# Redesigning a Minibinder Interface, Residue by Residue

The target is leucyl/phenylalanyl-tRNA–protein transferase.

Target sequence: MNSLSYLNQDQQSFPPPEQALSDPNGLLAVGGDLQPERLLNAYYNGIFPWFNQDDPILWWSPDPRAVFAPGNLRVSRSLIKYLKKQSWTFSINKQFPAVIRGCAAPRAKQEETWISDDIQQAYLSLHQQGHAHSIEVWEDDILIGGLYGLAIGQVFCGESMFHLRTNASKAAMIVLQQHLLRCGFKLIDAQVENPHLDSLGAKSIKRKDFLTLLKHLRDGDVNPDSWLTTEVPIEL

Starting binder sequence: MSDEDREDILRFGRRHGVRPEGYDPDDDNEEAIQAFAYQLYRQFGFLPRRSLFRALRRVYREARRAGLLDDDDPLTRFYRRHLR

Backbone model:
């Protein structure tokens, strides 16, 4: 039942996510490519790539899965107070390449990241096709944080975020959830648990339940203007 | 999470001077270890080796037997470098 599949050039589909290994949690397949069509098919089926630059491509569908409902982000009073003192502005899709570069930037002493040049190029292509989107956080004309992800019907699959100022990525998350709610999105896929997302109100659900939700939402409609390049407010 | 991966994660953290927040070995708090593993991946590109490499060895052997791999395949190169 649970087995790891190799994806060759002739295999365009993924095995069912239920076949993913429990150890390592969620590893489903190895190989294939990062073509836009394969990436979209992966996210459409609850699967995402996660691998180091010199590794083979690894495909995952973990159990449990971390999610948010738009509108349910936990925002502390101290965070609101902090953000009200800033003169930050926000946008959608104004600088997607700069956002993904910010997310890929090396941390101290580490020069490698999972967001390799090949990954960046693949997601830039998805952005050009209208599937991947960014939120930017600005202080004057300086990009100080942001996030990006993919829209699959009524689901937004959050990929990565960064900040150069304290709380800028949290501000981007607040803007994102408010925008998604206004546009008719029903779920944010955050893939894997972490304490940062838990502090913001992410919930862990069984993969089976996530996949059931995804199947109901992935072909649903949202505001067709959801991702037009624009300035966007933050409501505090 | 297997005991082997937990030990690998904690050992890597000690080597690099970082520790999981909120981890209590008496409380079986897998969420803290999973969050720490995610932090190590994001910061250092670390994946727990034992279970991952075991799975990759098995899929390499199966794909090789089925004639699906050549010498230039990334999985073949990774196997030669890390999995033998």
């Amino acid at each position: 039942m649970n087995s790891l599949s190799y994806l060759n050039q002739d295999q365009q589909s993924f095995p069912p996510p239920e076949q993913a290994l429990s150890d390592p949690n969620g590893l489903l397949a190895v190989g294939g490519d990062l073509q836009p069509e394969r990436l979209l098919n992966a996210y459409y089926n609850g699967i995402f790539p996660w691998f180091n630059q010199d590794d083979p491509i690894l495909w995952w569908s973990p159990d449990p899965r971390a999610v948010f409902a738009p509108g349910n982000l936990r925002v502390s009073r101290s965070l609101i107070k902090y953000l009200k003192k800033q003169s930050w502005t926000f946008s959608i899709n104004k600088q997607f390449p700069a956002v993904i570069r910010g997310c890929a930037a090396p941390r101290a002493k580490q020069e490698e990241t999972w967001i390799s040049d090949d990954i960046q190029q693949a997601y830039l292509s998805l952005h050009q096709q209208g599937h991947a989107h960014s939120i930017e956080v600005w202080e004057d004309d300086i990009l100080i944080g942001g996030l990006y992800g993919l829209a699959i019907g009524q689901v937004f699959c959050g990929e990565s975020m960064f900040h150069l100022r304290t709380n800028a990525s949290k501000a981007a998350m607040i803007v994102l959830q408010q925008h998604l709610l206004r546009c008719g999105f029903k779920l944010i896929d955050a893939q894997v648990e972490n304490p940062h997302l838990d502090s913001l109100g992410a919930k862990s659900i069984k993969r089976k339940d996530f996949l059931t939700l995804l199947k109901h939402l992935r072909d649903g409609d949202v505001n067709p203007d959801s991702w037009l390049t624009t300035e966007v407010p933050i409501e505090l | 999470m297997s005991d082997e991966d937990r030990e690998d994660i904690l050992r890597f953290g000690r080597r690099h001077g970082v520790r999981p927040e909120g981890y209590d070995p008496d409380d079986d708090n897998e969420e803290a270890i999973q969050a720490f593993a995610y932090q190590l991946y994001r910061q250092f590109g670390f994946l727990p080796r034992r279970s991952l490499f075991r799975a990759l060895r098995r899929v390499y052997r199966e794909a090789r037997r089925a004639g699906l791999l050549d010498d230039d395949d990334p999985l073949t190169r990774f196997y030669r470098r890390h999995l033998r």

Every structure and every verdict on binding below was computed, not measured in a laboratory.

## Step 1: Positions 5 and 78

The starting binder served as the first parent sequence. Two changes were made together: valine in place of Asp5, in the first helix, and glutamate in place of Phe78, in the last helix. Asp5 sat near the target's Asp23, so two negative charges faced each other. Phe78 lay against the target's Asp55 and Pro56.

Predicted binding was greatly reduced, and the parent sequence stayed as it was. The model gave no trustworthy placement for either new side chain, so no new contacts can be described. One plausible factor is that glutamate brought a negative charge close to the target's Asp55, but the two changes were not tested apart.

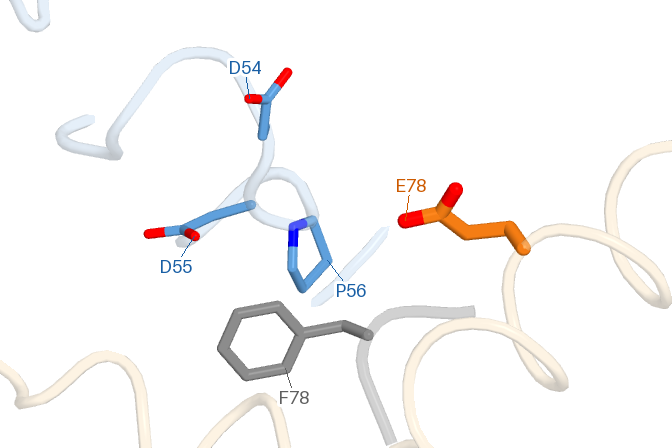
Close-up of glutamate in place of Phe78, laid onto the earlier design's pose, with the target's Asp54, Asp55 and Pro56; the old side chain is gray, the new one orange and the target's residues blue. In every panel, a dashed line is a polar contact in that particular model; only those that persist from model to model count as bonds in the text.

## Step 2: Positions 35 and 55

Next came methionine in place of Ala35, in the second helix, and leucine in place of Ala55, in the third. In the parent sequence, Ala35 rested on the target's Asn194. Ala55 made only slight contact with a largely nonpolar group on the target: Leu4, Leu21, Pro24 and Leu27.

The pair was predicted to impair binding, so neither change was kept. Met35 now lay against the target's Pro64, while Leu55 still made only slight contact with Leu4, Leu21 and Pro24. The binder also shifted, and contacts were lost elsewhere: the binder's Ser51 let go of the target's Asp23, and its Pro74 came away from Pro56. Those losses probably outweighed the little that the larger side chains gained.

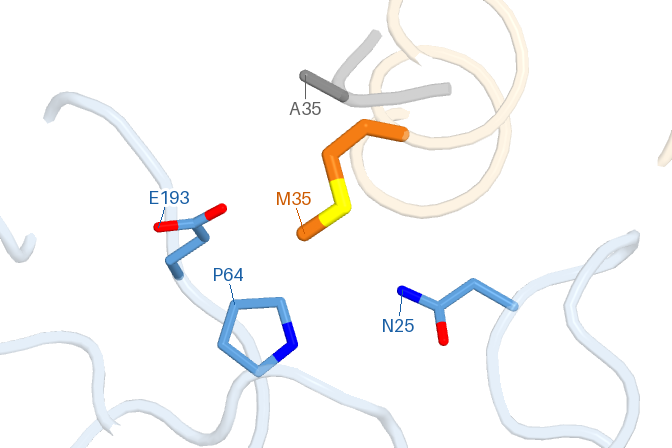
Close-up of methionine in place of Ala35, with the old binder laid onto the new pose and the target's Asn25, Pro64 and Glu193 drawn.

## Step 3: Position 51

A single change followed: asparagine in place of Ser51, in the third helix. Ser51 formed a hydrogen bond with the target's Asp23 and lay against the same residue.

Predicted binding was essentially unchanged, and serine was retained. Asn51 kept the hydrogen bond and the contact with Asp23, and it also reached the target's Pro24. The pose moved a little, bringing the binder's Val59 against the target's Ser5. Serine and asparagine are both polar and uncharged, which likely explains why one could stand in for the other.

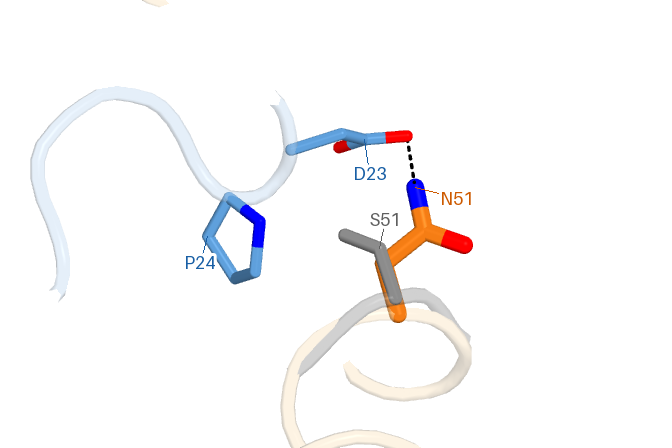
Close-up of asparagine in place of Ser51, with the target's Asp23 and Pro24.

## Step 4: Positions 56 and 81

Here serine was placed at two sites, in place of Leu56 in the third helix and in place of Arg81 in the last. Leu56 packed against the target's Val30, one nonpolar side chain on another. Arg81 had only a slight contact with the target's Asp54.

The pair was predicted to impair binding severely, and the parent sequence was kept. Neither serine could be placed with any confidence. Serine is smaller than leucine and polar, so it would be a poor partner for Val30. That may be part of the answer, though the change at position 81 came with it.

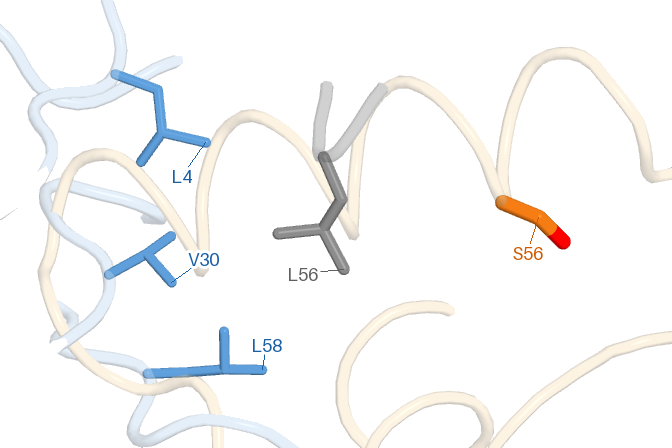
Close-up of serine in place of Leu56, laid onto the earlier design's pose, with the target's Leu4, Val30 and Leu58.

## Step 5: Position 75

Glutamine in place of Leu75 was tested alone. Leu75, in the last helix, packed against the target's Tyr6 and Val30.

Predicted binding was reduced, and leucine stayed. Gln75 gave up both of those neighbors and lay against the target's Gly31 instead. The shifted pose did gain contacts: the binder's Arg49 formed a salt bridge with the target's Asp55, Val59 met Ser5, and Tyr60 met Tyr6. In exchange, the binder's Ser51 no longer lay against Asp23, nor Pro74 against Pro56. A polar side chain at a nonpolar contact is the likely weakness, and the new salt bridge did not make up for it.

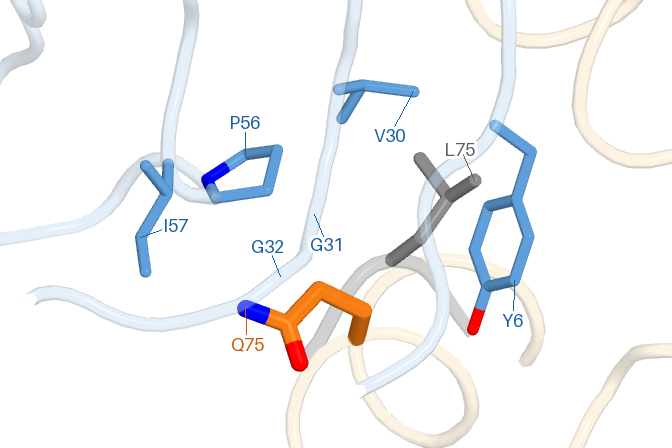
Close-up of glutamine in place of Leu75, with the target's Tyr6, Val30, Gly31, Gly32, Pro56 and Ile57.

## Step 6: Positions 35 and 55 again

Both sites from the second step were revisited, with arginine in place of Ala35 and phenylalanine in place of Ala55. As before, Ala35 rested on the target's Asn194, and Ala55 made slight contact with Leu4, Leu21, Pro24 and Leu27.

This time predicted binding was improved, and both changes entered the parent sequence. Phe55 packed against the target's Ser5, Leu21, Leu27, Ala29 and Val30, while Arg35 came only lightly near Glu193. The pose shifted too. The binder's Asp5 moved away from the target's Asp23, but its Glu30 moved close to it, and Gln34 now lay against Asp23. The binder's Tyr38 lost Trp50, and its Val59 lost Leu4. A large, nonpolar aromatic ring suits this mostly nonpolar patch, which may account for much of the gain, although the share of each change is unknown.

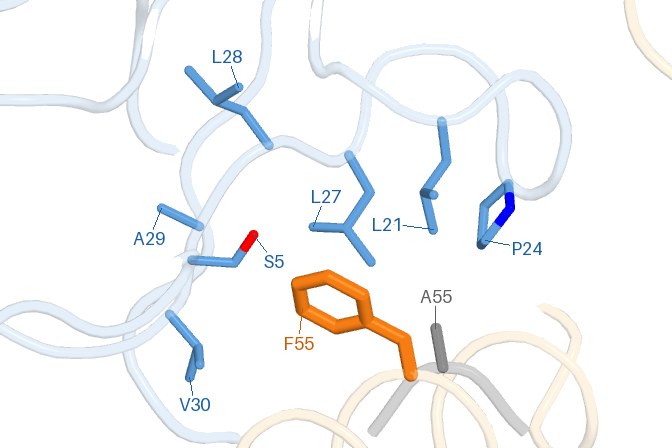
Close-up of phenylalanine in place of Ala55, with the target's Ser5, Leu21, Pro24, Leu27, Leu28, Ala29 and Val30.

## Step 7: Positions 34 and 68

Two changes were made to the new parent sequence: leucine in place of Gln34, in the second helix, and methionine in place of Leu68, in a loop. The side chain of Gln34 formed a hydrogen bond with the backbone of the target's Ser22 and lay against Asp23. Leu68 packed on the target's Tyr6.

Predicted binding fell sharply, and both changes were dropped. The model could not settle either new side chain against the target. Leucine's side chain cannot form the hydrogen bond that glutamine made, which may have contributed, but the pair does not show which change mattered more.

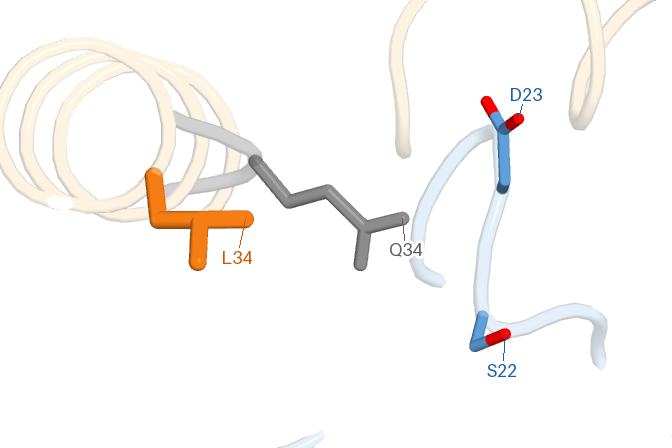
Close-up of leucine in place of Gln34, laid onto the earlier design's pose, with the target's Ser22 and Asp23.

## Step 8: Positions 45 and 73

The next pair fell in two loops: phenylalanine in place of Gly45 and valine in place of Asp73. Gly45 used its own backbone to form a hydrogen bond with the target's Asn52. Asp73 formed a hydrogen bond with the target's Tyr6 and also lay against it.

The result was a large predicted loss, and the parent sequence did not change. No reliable contacts could be assigned to either replacement. Phenylalanine adds bulk where glycine had no side chain, and valine cannot hydrogen-bond through its side chain. Either could have done harm.

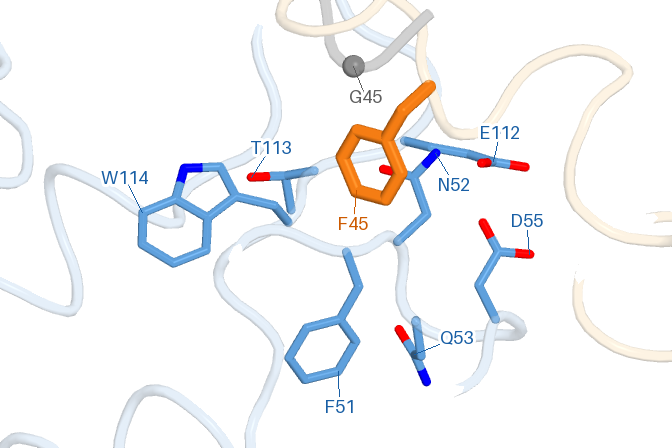
Close-up of phenylalanine in place of Gly45, laid onto the earlier design's pose, with the target's Phe51, Asn52, Gln53, Asp55, Glu112, Thr113 and Trp114.

## Step 9: Positions 38 and 59

Two side chains were made smaller: leucine in place of Tyr38, in the second helix, and alanine in place of Val59, in the third. In the current parent sequence, Tyr38 packed against the target's Trp60, Pro62 and Val192. Val59 packed against Ser5, Tyr6 and Val30.

The pair was predicted to improve binding, and both changes were carried forward. Leu38 kept all three of its predecessor's neighbors, whereas Ala59 made only slight contact with Leu4, Tyr6 and Val30. Around them, the binder's Gln39 gained contact with the target's Glu193, Phe55 reached Leu4, and Ser51 formed a hydrogen bond with the backbone of Asp23. The backbone hydrogen bond from the binder's Met1 to Asp23 was lost, as were the contacts of Leu47 and Ser51 with Pro24. Leucine is nonpolar, which suits the surface it faces, but the gain cannot be divided between the two changes.

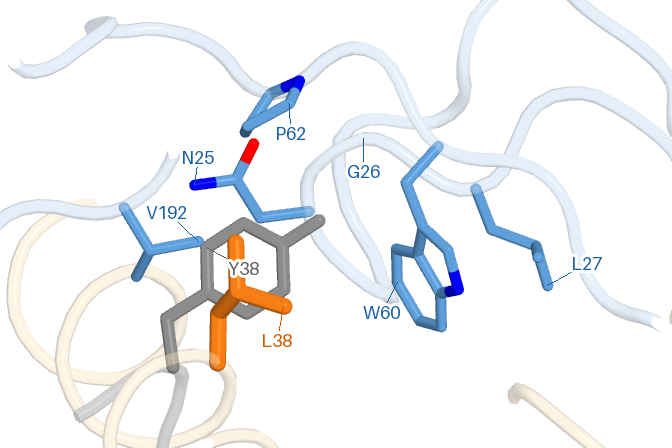
Close-up of leucine in place of Tyr38, with the target's Asn25, Gly26, Leu27, Trp60, Pro62 and Val192.

## Step 10: Position 19

Leucine in place of Arg19 was a single change in a loop. Arg19 had no steady contact with the target.

Predicted binding was improved, and Leu19 joined the parent sequence. The new side chain made no steady contact with the target either, so the contacts do not explain the gain.

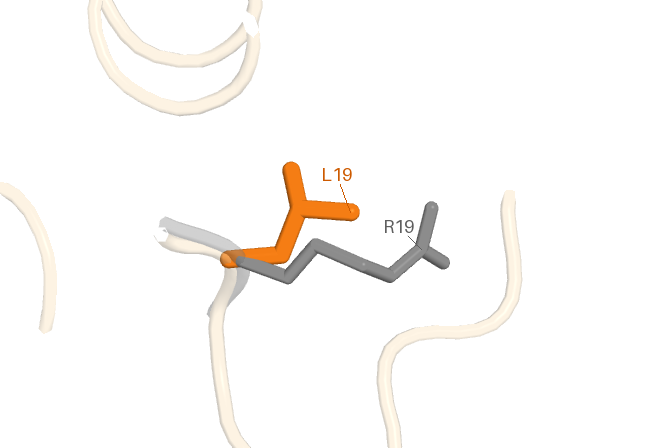
Close-up of leucine in place of Arg19, with no target residue close enough to be drawn.

## Step 11: Positions 41 and 59

Isoleucine in place of Tyr41, in the second helix, was combined with arginine in place of Ala59, in the third. The side chain of Tyr41 formed a hydrogen bond with the backbone of the target's Trp50 and packed against Trp50 and Trp60. Ala59 was only in slight contact with Tyr6 and Val30.

Together they were predicted to impair binding by a wide margin, and neither was kept. Neither side chain had a dependable position in the model. Isoleucine has no hydroxyl group or aromatic ring, so it could not replace all that Tyr41 offered. The large, charged arginine may have added to the loss.

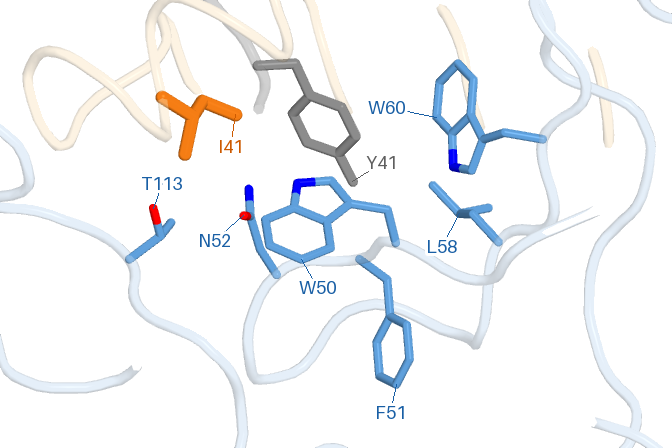
Close-up of isoleucine in place of Tyr41, laid onto the earlier design's pose, with the target's Trp50, Phe51, Asn52, Leu58, Trp60 and Thr113.

## Step 12: Position 55 once more

One aromatic residue was exchanged for another: tryptophan in place of Phe55. Phe55 packed against the target's Ser5, Leu21, Leu27, Leu28, Ala29 and Val30.

Predicted binding was about the same, and phenylalanine remained. Trp55 made different contacts, with the target's Ser3, Leu4 and Leu21, and its side chain formed a hydrogen bond with the backbone of Asp23. Elsewhere, the binder's Glu21 moved away from the target's Asp198, easing a closeness of like charges. The new hydrogen bond may have offset the nonpolar contacts that were lost.

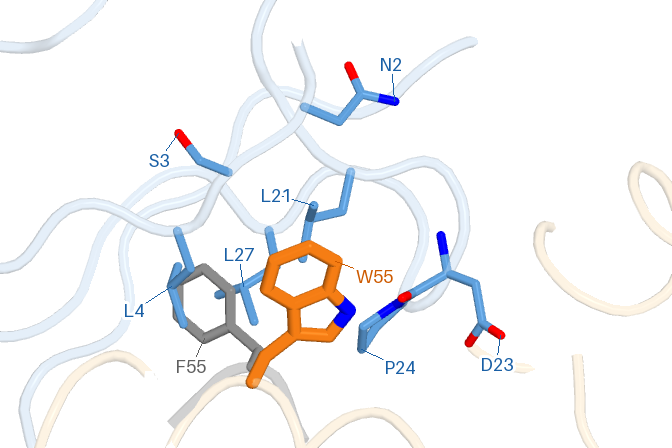
Close-up of tryptophan in place of Phe55, with the target's Asn2, Ser3, Leu4, Leu21, Asp23, Pro24 and Leu27.

## Step 13: Position 56 again

Glutamate in place of Leu56 was tried with nothing else altered. Leu56 still packed against the target's Val30.

Predicted binding was greatly reduced, and leucine was retained. The model offered no believable position for Glu56. Because this change stood alone, the loss can be traced to it, and the likely reason is a charged side chain where a nonpolar one had met Val30.

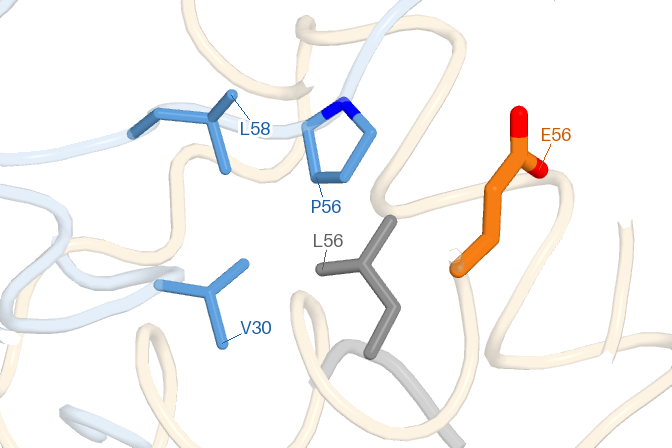
Close-up of glutamate in place of Leu56, laid onto the earlier design's pose, with the target's Val30, Pro56 and Leu58.

## Step 14: Positions 39 and 42

Both changes lay in the second helix: asparagine in place of Gln39 and valine in place of Arg42. The side chain of Gln39 formed a hydrogen bond with the backbone of the target's Glu193 and lay against Glu193 and Asn194. Arg42 lay against Trp50 and formed hydrogen bonds with the backbone of Glu159 and with Gln191.

Predicted binding was reduced, and the parent sequence was left alone. Asn39 kept its hydrogen bond and its contact with Asn194, but no longer lay against Glu193. Val42 touched Trp50 and Val192 and lost both of arginine's hydrogen bonds, which a valine side chain cannot form. That is a likely cause, though not an isolated one. A new contact between the binder's Met1 and Asp23 did not compensate.

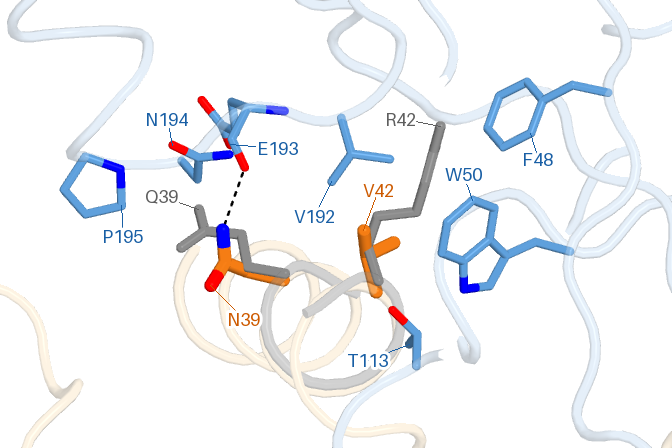
Close-up of valine in place of Arg42 and asparagine in place of Gln39, with the target's Phe48, Trp50, Thr113, Val192, Glu193, Asn194 and Pro195.

## Step 15: Positions 38 and 51

Glutamate in place of Leu38, in the second helix, was paired with threonine in place of Ser51, in the third. Leu38 packed against the target's Trp60, Pro62 and Val192. Ser51 formed a hydrogen bond with Asp23 and lay against Asp23 and Pro24.

The pair was predicted to impair binding severely, and neither change was adopted. Neither residue could be placed reliably. A charged glutamate is a poor match for the nonpolar surface that Leu38 covered, which may be the main problem, but threonine's part remains unknown.

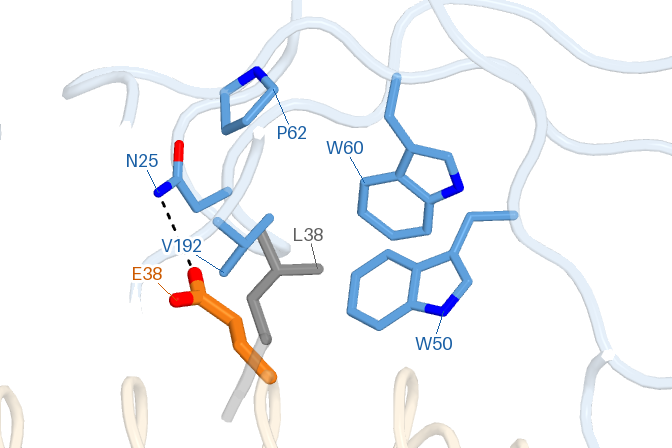
Close-up of glutamate in place of Leu38, with the target's Asn25, Trp50, Trp60, Pro62 and Val192.

## The best design

The best design overall is the parent sequence that came out of Step 10. It differs from the starting binder by Leu19, Arg35, Leu38, Phe55 and Ala59, and its predicted binding is far better.

Final binder sequence: MSDEDREDILRFGRRHGVLPEGYDPDDDNEEAIQRFALQLYRQFGFLPRRSLFRFLRRAYREARRAGLLDDDDPLTRFYRRHLR

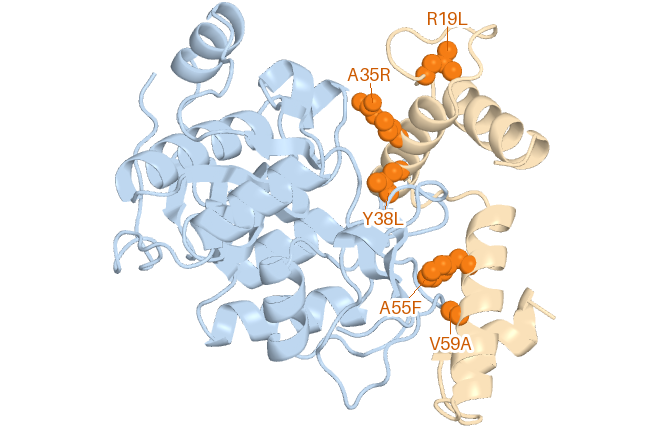
The whole final complex, with the target in pale blue, the binder in pale orange, and the side chains that differ from the start shown as orange spheres.

## What this target wants from a binder

The predictions favor nonpolar side chains over the target's nonpolar surface. Position 56 gives the clearest lesson: leucine meets Val30, and glutamate alone was very costly. Position 75 also favors leucine over glutamine. At position 55, phenylalanine and tryptophan were predicted to do equally well, while leucine, tested only alongside Met35, brought no benefit. Position 38 accepts leucine against Trp60, Pro62 and Val192, and glutamate there looks unwise, though it was tested only with a second change.

Polar side chains matter around this core. Serine or asparagine at position 51 can serve Asp23. Gln34, Tyr41, Arg42 and Asp73 all form hydrogen bonds in the final model, and each pair of changes that removed one of them was predicted to weaken binding. Gly45 also looks worth keeping, for its backbone hydrogen bond to Asn52. In the final model, Arg35 forms a salt bridge with Glu193, a sensible match of opposite charges.

The main things to avoid are charged or polar side chains facing Val30, and the loss of several hydrogen bonds for the sake of more nonpolar surface. Negative charges near Asp23, Asp55 or Asp198 also deserve caution, although the final model still has Glu30 near Asp23 and Glu21 near Asp198. Finally, Leu19 is a reminder that a change can improve predicted binding without touching the target, for reasons the contacts do not reveal.